Mutating a nanobody against a bacterial Aha1-like domain

The starting design is a 122-residue nanobody that meets its target with all three CDR loops and part of its framework. The target is a bacterial protein with an Activator of Hsp90 ATPase homologue 1/2-like C-terminal domain. Every structure and outcome here is computed, and none has been measured.

Target sequence: MNEYVQGKDVRVQVTVGAPVERAFQVFTEQAHRWWPAPYRIGAGGERTDLVIEPKPGGRWYEVTDDGAECAWGTVLEWDAPHHLALSWAITPAFRPETDGAKASRVDVAFTADGPNRTVVTLVHSGLERHGSGWEQARDALAADGAWPGVLGSYAAVTDAV

Starting nanobody: QVQLVESGGGVVQAGGSLRLSCAASGSNFRLLAVAWYRQAPGNVRRLVAAIDDSLGLINYEDSVRGRFTISRDNAENTVSLQMNSLKPEDTAIYYCNVFSRNLLSGRGGDSWGQGTQVTVSS

Backbone model:
Amino acid sequence: MNEYVQGKDVRVQVTVGAPVERAFQVFTEQAHRWWPAPYRIGAGGERTDLVIEPKPGGRWYEVTDDGAECAWGTVLEWDAPHHLALSWAITPAFRPETDGAKASRVDVAFTADGPNRTVVTLVHSGLERHGSGWEQARDALAADGAWPGVLGSYAAVTDAV
Amino acid sequence: QVQLVESGGGVVQAGGSLRLSCAASGSNFRLLAVAWYRQAPGNVRRLVAAIDDSLGLINYEDSVRGRFTISRDNAENTVSLQMNSLKPEDTAIYYCNVFSRNLLSGRGGDSWGQGTQVTVSS
């Protein structure tokens, strides 16, 4: 059993060398810098931005060089600098999900562990809402190169200050 | 830090073939995803082909599907792009990209090669 799989959910934790405010800022404002370049959901050209709008009901989406946008989900909760929740409107085949009822949920919590240290905990839940293929998607998202690797990249950018 | 060395570029006539290679080196790393990008004059850099190790997915830009093949050799930590039926439109600087993770720190990130020129003459 993969250590990041917790029942139906994926849970990944990383500790970063930054205060909680910076850890939240890098996660929410600099996603384009740390999200791995080849990890695309949208089609077309090079991703030039990955945006999380800072409010409940905001969008979470990638932007390509031609200005096209590809939605990944919405912001469900925004409690800066301690927590955000995002919907994951991406199918088990890793394509845009057009049925909002099938979106899963990503919670990211930022807990101070000293003045220059933050524990960041990501929980991806509700994956079964996607229907067929959801277990394979859970296992893929728990693999070293998925959420664990993505958070490792986030941590590298956050530590580099 | 993972270092990348690209090779295999050059000048070829339309219809010809080239094989690009990218060797990754460093200490205590694991490659998680690999890709080739290209940048034509006056354009932004675009994804050509990618292998996502975690998802087992191989993606190609539509214009190269069926002509180009991306592959990787985990024992040699190399990434290759076999380019067949080359067209003048394939002229560009080709860049290797790898997403890797340090096995000791758990930190990761993208590394880019310096690029290799491919020129397809008509």
């Amino acid at each position: 059993m993969n250590e990041y799989v917790q029942g139906k959910d994926v849970r990944v934790q990383v500790t970063v060398g930054a205060p909680v405010e910076r850890a939240f800022q890098v996660f929410t404002e600099q996603a384009h810098r740390w999200w791995p370049a080849p990890y695309r959901i949208g089609a077309g050209g090079e991703r030039t931005d990955l945006v999380i709008e800072p409010k409940p009901g905001g969008r979470w989406y990638e932007v390509t060089d031609d200005g096209a946008e590809c939605a990944w989900g919405t912001v469900l909760e925004w409690d800066a600098p301690h927590h955000l929740a995002l919907s994951w409107a991406i199918t088990p085949a890793f394509r845009p999900e057009t049925d909002g009822a099938k979106a899963s949920r990503v919670d990211v919590a930022f807990t101070a562990d000293g003045p220059n240290r933050t524990v960041v905990t990501l929980v991806h839940s509700g994956l079964e809402r996607h229907g067929s293929g959801w277990e394979q998607a859970r296992d893929a998202l728990a693999a070293d190169g998925a959420w664990p690797g993505v958070l490792g990249s986030y941590a590298a950018v956050t530590d580099a200050v | 830090q993972v270092q990348l060395v690209e090779s295999g570029g050059g000048v070829v006539q339309a219809g010809g073939s080239l094989r690009l290679s990218c060797a990754a080196s460093g200490s205590n790393f694991r490659l998680l995803a690999v890709a080739w990008y290209r940048q034509a004059p006056g354009n932004v850099r675009r994804l050509v082909a990618a292998i996502d190790d975690s998802l087992g997915l191989i993606n190609y830009e539509d214009s190269v599907r069926g002509r180009f093949t991306i592959s990787r050799d985990n024992a040699e930590n190399t990434v290759s792009l076999q380019m067949n039926s080359l067209k003048p439109e394939d002229t560009a600087i080709y860049y290797c990209n790898v997403f890797s993770r340090n096995l000791l720190s758990g930190r990761g990130g993208d590394s880019w090669g310096q690029g290799t020129q491919v020129t397809v003459s008509s």

Numbering runs sequentially along each chain, without an antibody scheme. The nanobody's CDR1 and CDR2 lie against the target's Tyr39, Phe94, Asp144 and Gly145. CDR3 stretches from the target's Pro36 loop along the helix running from Pro148 to Asp159. In the framework, Arg45 and Arg46 form salt bridges with the target's Glu46 and Asp65, respectively. Each step mutates the best design so far.

The first step pairs L32E in CDR1 with D52S in CDR2. Our model suggests that they severely hinder recognition of the target, so neither is kept. The binder's Leu32 rests on the target's Asp144 and Gly145, and its Asp52 on the target's Tyr39. The variant has no reliable pose, perhaps partly because glutamate brings a negative charge up to Asp144.

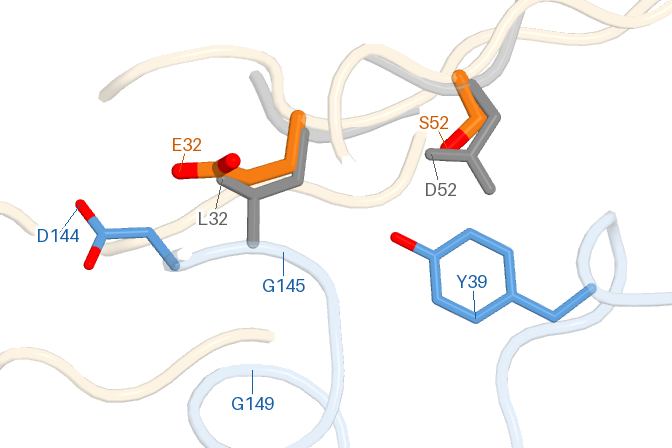
L32E and D52S overlaid on the earlier pose near the target's Tyr39, Asp144 and Gly145, with old side chains gray, new ones orange and target residues blue. Only one of the repeated predictions is pictured each time, with dashes for its possible hydrogen bonds; the description keeps to bonds found in a majority of the models.

Next come S54E in CDR2 and R107K in CDR3. Against the best design so far, predicted binding is much weaker, and both are dropped. The binder's Ser54 hydrogen bonds to the backbone of the target's Gly145, whereas glutamate just leans on Ala143. Lysine keeps Arg107's salt bridge to the target's Asp159 but loses its hydrogen bond to the Thr15 backbone and its contact with Ala155. Either change could be responsible.

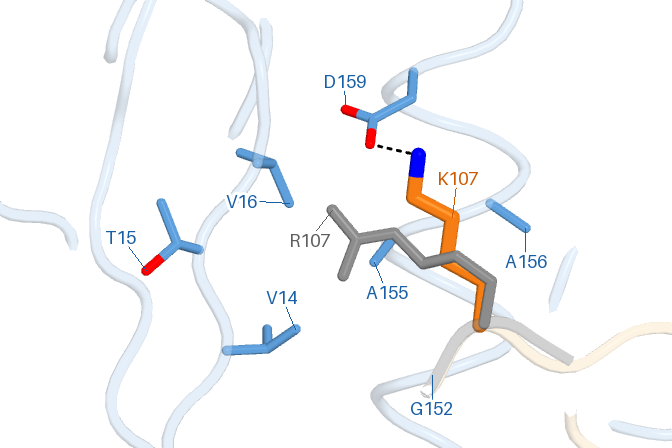
R107K beside the target's Thr15, Ala155, Ala156 and Asp159.

With R101K and R107W, both in CDR3, the binder's hold is predicted to loosen sharply, and the starting design stays. The two arginines form salt bridges with the target's Asp144 and Asp159, respectively. Lysine preserves the charge and tryptophan does not, but the model cannot place the variant with confidence, so their effects remain unclear.

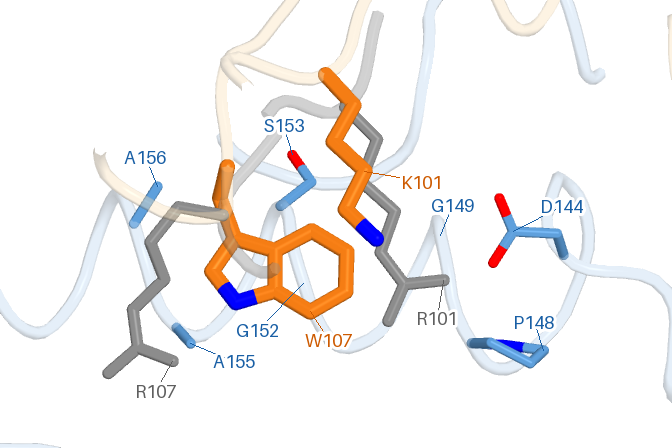
R107W and R101K with the target's Asp144, Pro148, Ala155 and Ala156.

The variant with L55I in CDR2 and G108L in CDR3 is expected to bind far less tightly, and is discarded. The binder's Leu55 sits on the target's Phe94, while its Gly108 makes a backbone-to-backbone hydrogen bond with the target's Gly152. No dependable pose emerges. Such a close approach may leave no room for a side chain at 108.

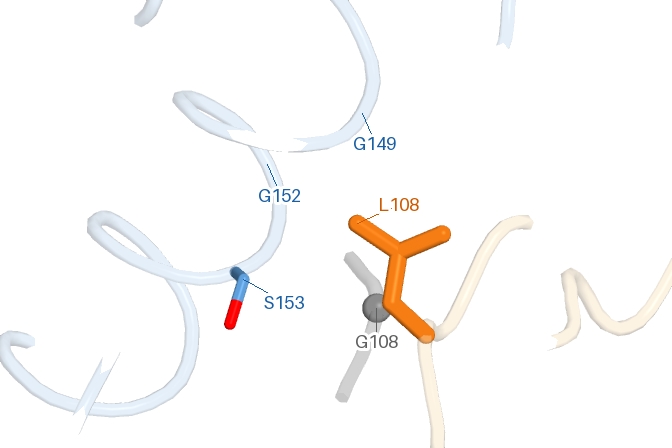
G108L beside the target's Gly149, Gly152 and Ser153.

Our model suggests that F99L and R101Y, both in CDR3, greatly impair recognition, so they are left behind. The binder's Phe99 nestles among the target's Pro36, Tyr39 and Gly149. Leucine may fill that space less well, and tyrosine cannot form Arg101's salt bridge, though the variant's placement is too uncertain to tell what matters.

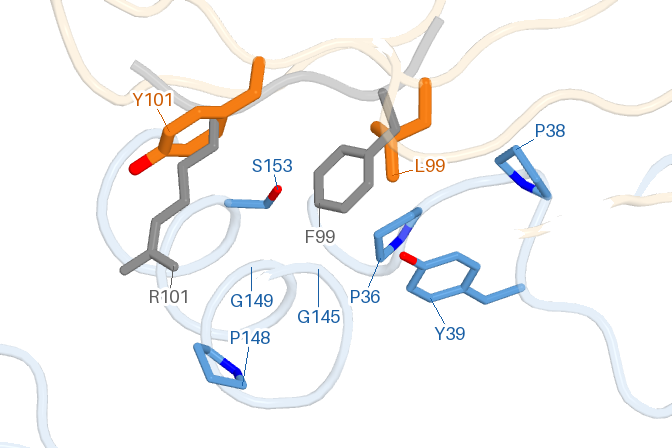
F99L and R101Y among the target's Pro36, Tyr39, Pro148 and Gly149.

For F99Y with R107H, the prediction is much weaker binding, and neither is retained. Tyrosine adds a hydroxyl to the ring lying by the target's Pro36 and Tyr39. Histidine is shorter than arginine and usually neutral, so a salt bridge with the target's Asp159 is unlikely. The model finds no convincing pose.

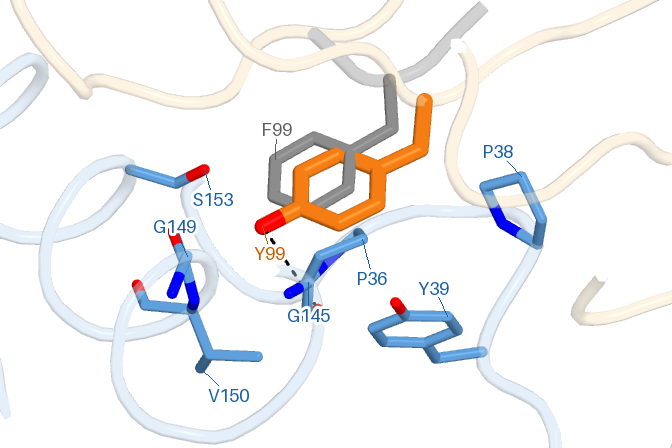
F99Y near the target's Pro36, Tyr39, Gly149 and Ser153.

When R101Y is combined with G108S, the computed hold loosens drastically, and the pair is set aside. The binder gives up the charge facing the target's Asp144 and gains a side chain beside the target's Gly152. Its position becomes uncertain. Even serine may crowd the helix, but R101Y could equally explain the result.

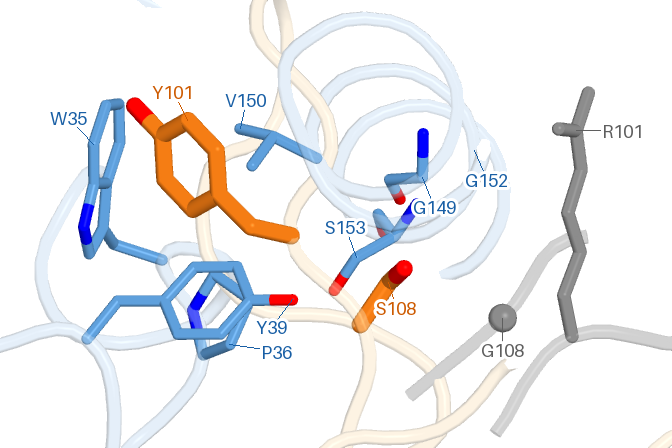
R101Y and G108S overlaid on the earlier pose, with the target's Gly149, Gly152 and Ser153.

The variant carrying L32I and, in CDR3, D110A should bind far less tightly in the model, and goes no further. Isoleucine changes the branching next to the target's Asp144 and Gly145. The binder's Asp110 touches the target's Pro36 and hydrogen bonds to the Ala37 backbone, which alanine's side chain cannot do. That may be why no clear pose forms.

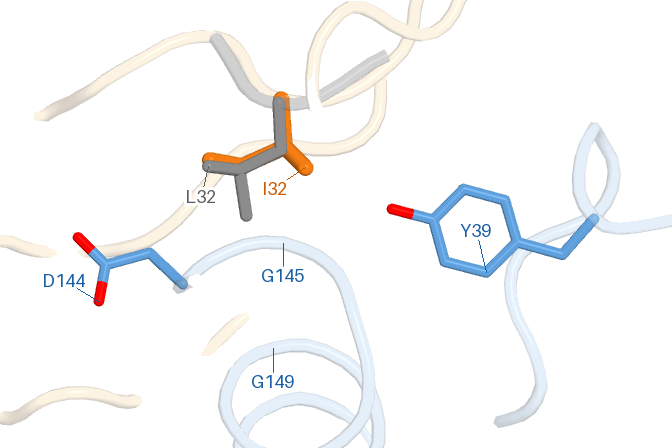
L32I near the target's Tyr39, Asp144 and Gly145.

Our model suggests that L55I with R107Y enhances recognition, making this the best design so far. The binder's Ile55 keeps the target's Phe94 and adds Tyr39 and Ala140. Its Tyr107 still covers the target's Ala155 and Ala156, loses the Thr15 bond, and trades the Asp159 salt bridge for a hydrogen bond. The target's Pro38 also gains contacts. Broader nonpolar packing may explain the gain, and tolerance of L55I here casts suspicion on its earlier partner, G108L.

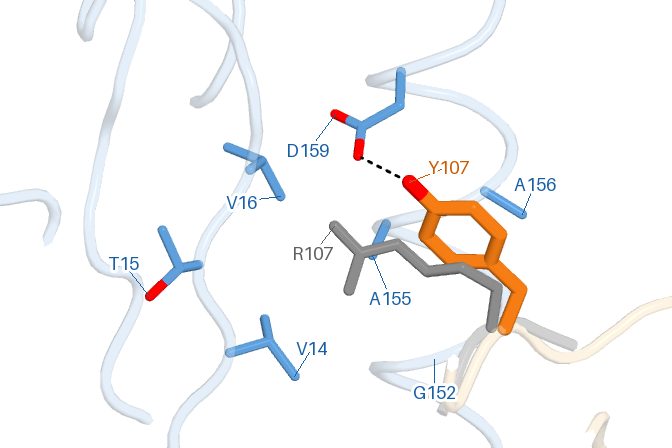
R107Y beside the target's Thr15, Ala155, Ala156 and Asp159.

R30T in CDR1 with D52E gives equivalent predicted binding, so the best design so far stands. Threonine loses Arg30's salt bridge to the target's Asp144. Glutamate stays against the target's Tyr39 without the hydrogen bond that Asp52 now makes, and the Pro38 contacts disappear. Unless the mutations offset each other, none of these interactions seems essential.

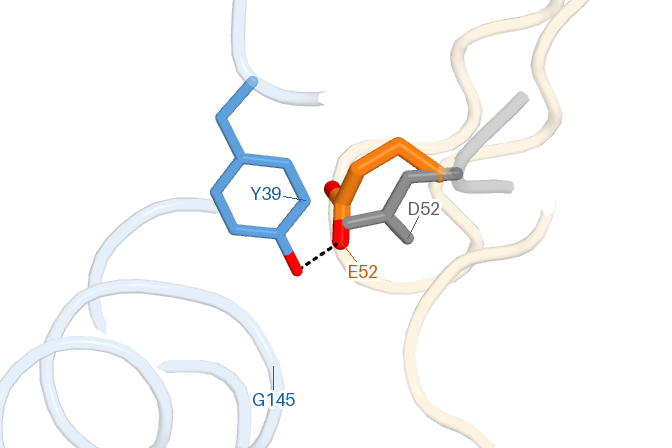
D52E beside the target's Tyr39 and Gly145.

With D52S and F99R, the hold is predicted to slacken greatly, and both are rejected. Serine shortens the side chain meeting the target's Tyr39. Arginine puts a charge where the binder's Phe99 lies among the target's Pro36, Pro38, Tyr39, Gly149 and Ser153. That mostly nonpolar site probably suits it poorly, although there is no trustworthy pose to inspect.

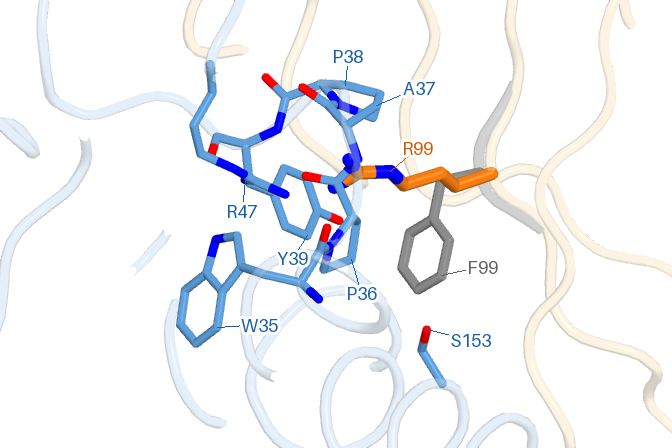
F99R overlaid on the earlier pose, with the target's Pro36, Pro38, Tyr39 and Ser153.

The D52L and Y107R variant is expected to bind more tightly, and becomes the best design so far. The binder's Leu52 gives up the hydrogen bond to the target's Tyr39 and presses against both that ring and Pro38, while other contacts with Pro38 fade. Its restored Arg107 regains the Thr15 bond and Asp159 salt bridge on the target. Leucine plausibly suits the two rings, but the credit cannot be divided.

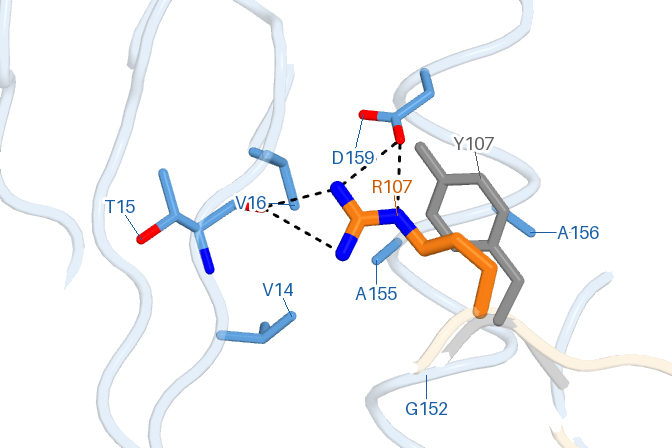
Y107R beside the target's Thr15, Ala155, Ala156 and Asp159.

Our model suggests that I55M with R107E strongly hinders recognition, so neither carries forward. Methionine keeps the target's Phe94 and swaps Ala140 for Tyr39. Glutamate loses the bond to the target's Thr15 and places a negative charge near Asp159, making repulsion the likelier cause.

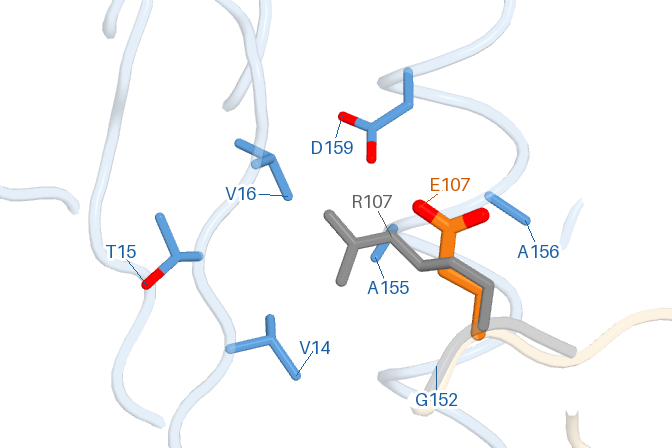
R107E beside the target's Thr15, Ala156 and Asp159.

L32Y with I55L gives stronger predicted binding, and takes over as the best design so far. The binder's Tyr32 covers the target's Asp144 and Gly145 as leucine did, and Leu55 keeps Phe94 and Ala140. Nearby, the binder's Ser54 regains its bond to Gly145, Leu57 reaches Phe94, and Arg101 exchanges its Asp144 salt bridge for a bond to that residue's backbone. The mutated positions keep the same partners, so the gain may come from how the loops settle.

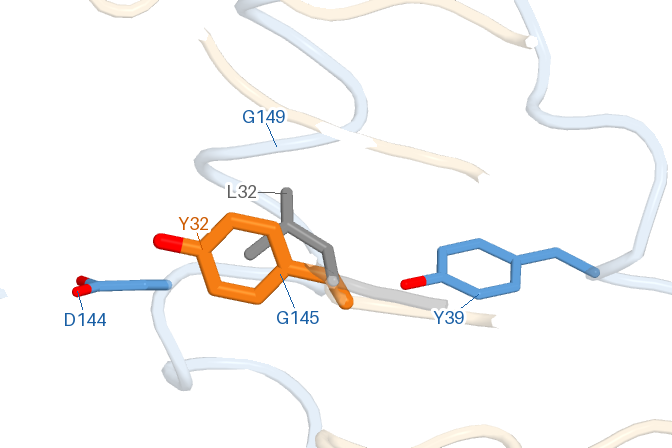
L32Y near the target's Tyr39, Asp144 and Gly145.

Given L52H and, in CDR3, G109A, the modelled hold loosens severely, and both are dropped. Histidine brings a polar ring to Leu52's place against the target's Pro38 and Tyr39. The binder's Gly109 only grazes the target's Ser153, though its flexibility may help shape the loop. The pose is unreliable, leaving the cause open.

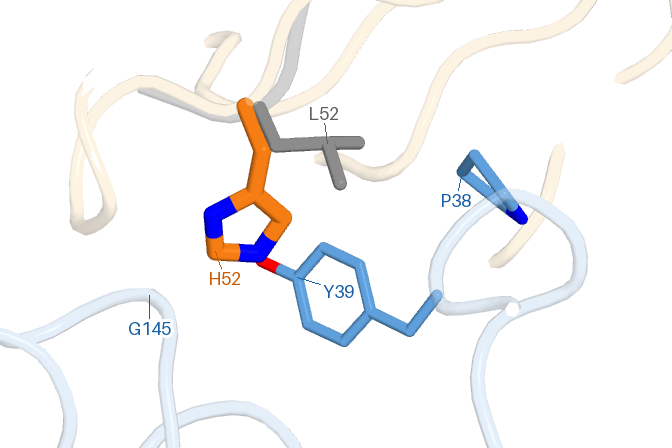
L52H overlaid on the earlier pose, with the target's Pro38, Tyr39 and Gly145.

The R101H and R107H variant is expected to bind much less tightly, and is not kept. Histidine at 101 loses arginine's contacts with the target's Asp144, Pro148 and Gly149. At 107, it covers the target's Ala155 and Ala156 and hydrogen bonds to Asp159, but lacks the salt bridge and Thr15 bond. Tyrosine made similar contacts in an improved design, so these alone do not explain so large a drop.

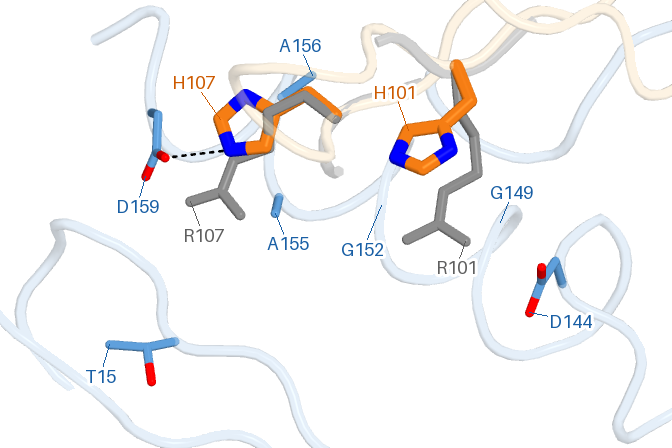
R107H and R101H with the target's Thr15, Asp144, Gly149 and Asp159.

Our model suggests that L57R in CDR2 with D110W badly disrupts recognition, and the pair is discarded. Arginine replaces a nonpolar contact with the target's Phe94. Tryptophan is much bulkier than Asp110 and may not fit against the target's Pro36 and Ala37. The variant cannot be positioned with any certainty.

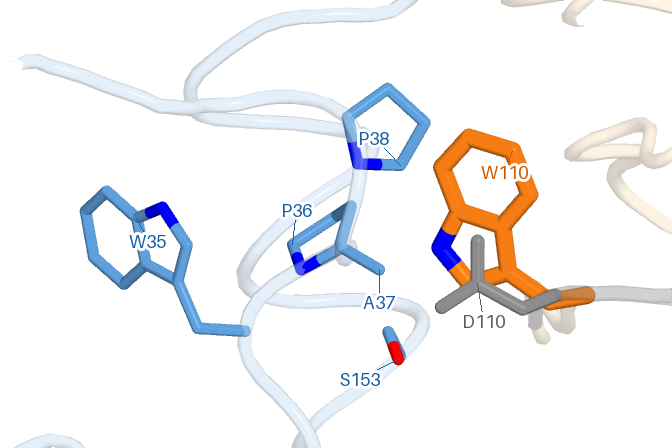
D110W beside the target's Pro36, Ala37 and Pro38.

For L57G with R101E, predicted binding is about equivalent, so the best design so far is unchanged. Neither new residue touches the target consistently, and the binder's Ser54 lets go of the target's Gly145. New contacts may compensate: the binder's Leu55 reaches the target's Tyr39 and Leu141, and its Leu47 backbone bonds to the target's Glu46. Arg101 thus appears dispensable here, which cautions against blaming that position for earlier losses.

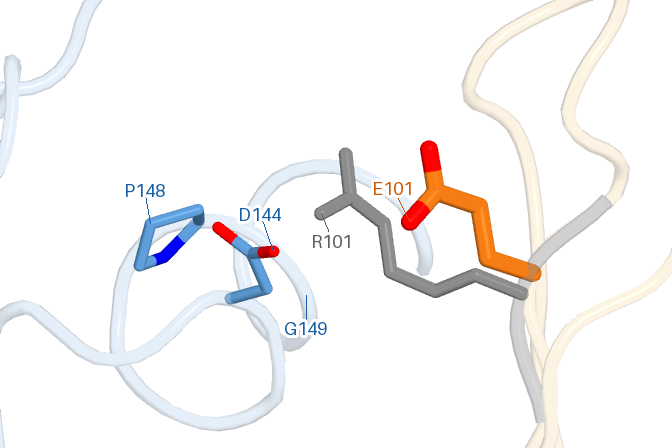
R101E near the target's Asp144, Pro148 and Gly149.

The best design overall is the one from the L32Y and I55L step. It has a confidently modelled interface and is predicted to bind far better than the start. Because positions 55 and 107 return to their original residues, it differs only by L32Y and D52L.

Final nanobody: QVQLVESGGGVVQAGGSLRLSCAASGSNFRLYAVAWYRQAPGNVRRLVAAILDSLGLINYEDSVRGRFTISRDNAENTVSLQMNSLKPEDTAIYYCNVFSRNLLSGRGGDSWGQGTQVTVSS

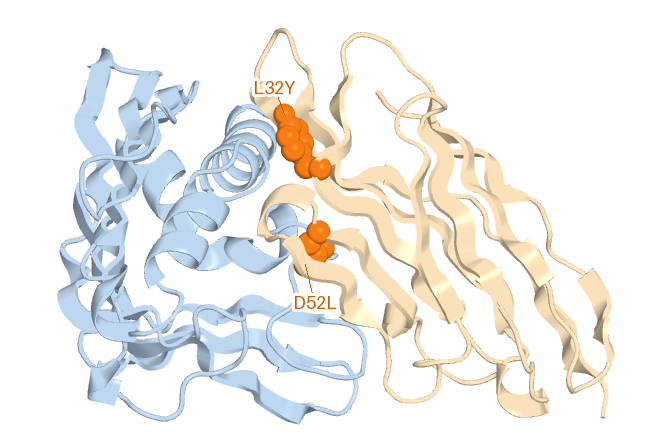
The final complex, with the target pale blue, the binder pale orange and the side chains that differ from the start as orange spheres.

The predictions favor a binder that covers the target's rings and exposed backbone. That means Leu52 against the target's Pro38 and Tyr39, leucine or isoleucine at 55 against Phe94 and Ala140, Phe99 by Pro36 and Tyr39, and Tyr32 over Asp144 and Gly145. At 107, they favor arginine, which reaches both Thr15 and Asp159 on the target, with tyrosine a workable alternative. The binder's Gly108 and Asp110 supply hydrogen bonds to the target's backbone, and its framework salt bridges persist, though they are never mutated. Its Arg30, Leu57 and Arg101 look more negotiable.

The predictions argue against acidic residues at 32, 54 or 107, serine or histidine at 52, and replacing the binder's Phe99, Gly108, Gly109 or Asp110. Since every step changes two residues, each of these preferences is an inference from paired mutations.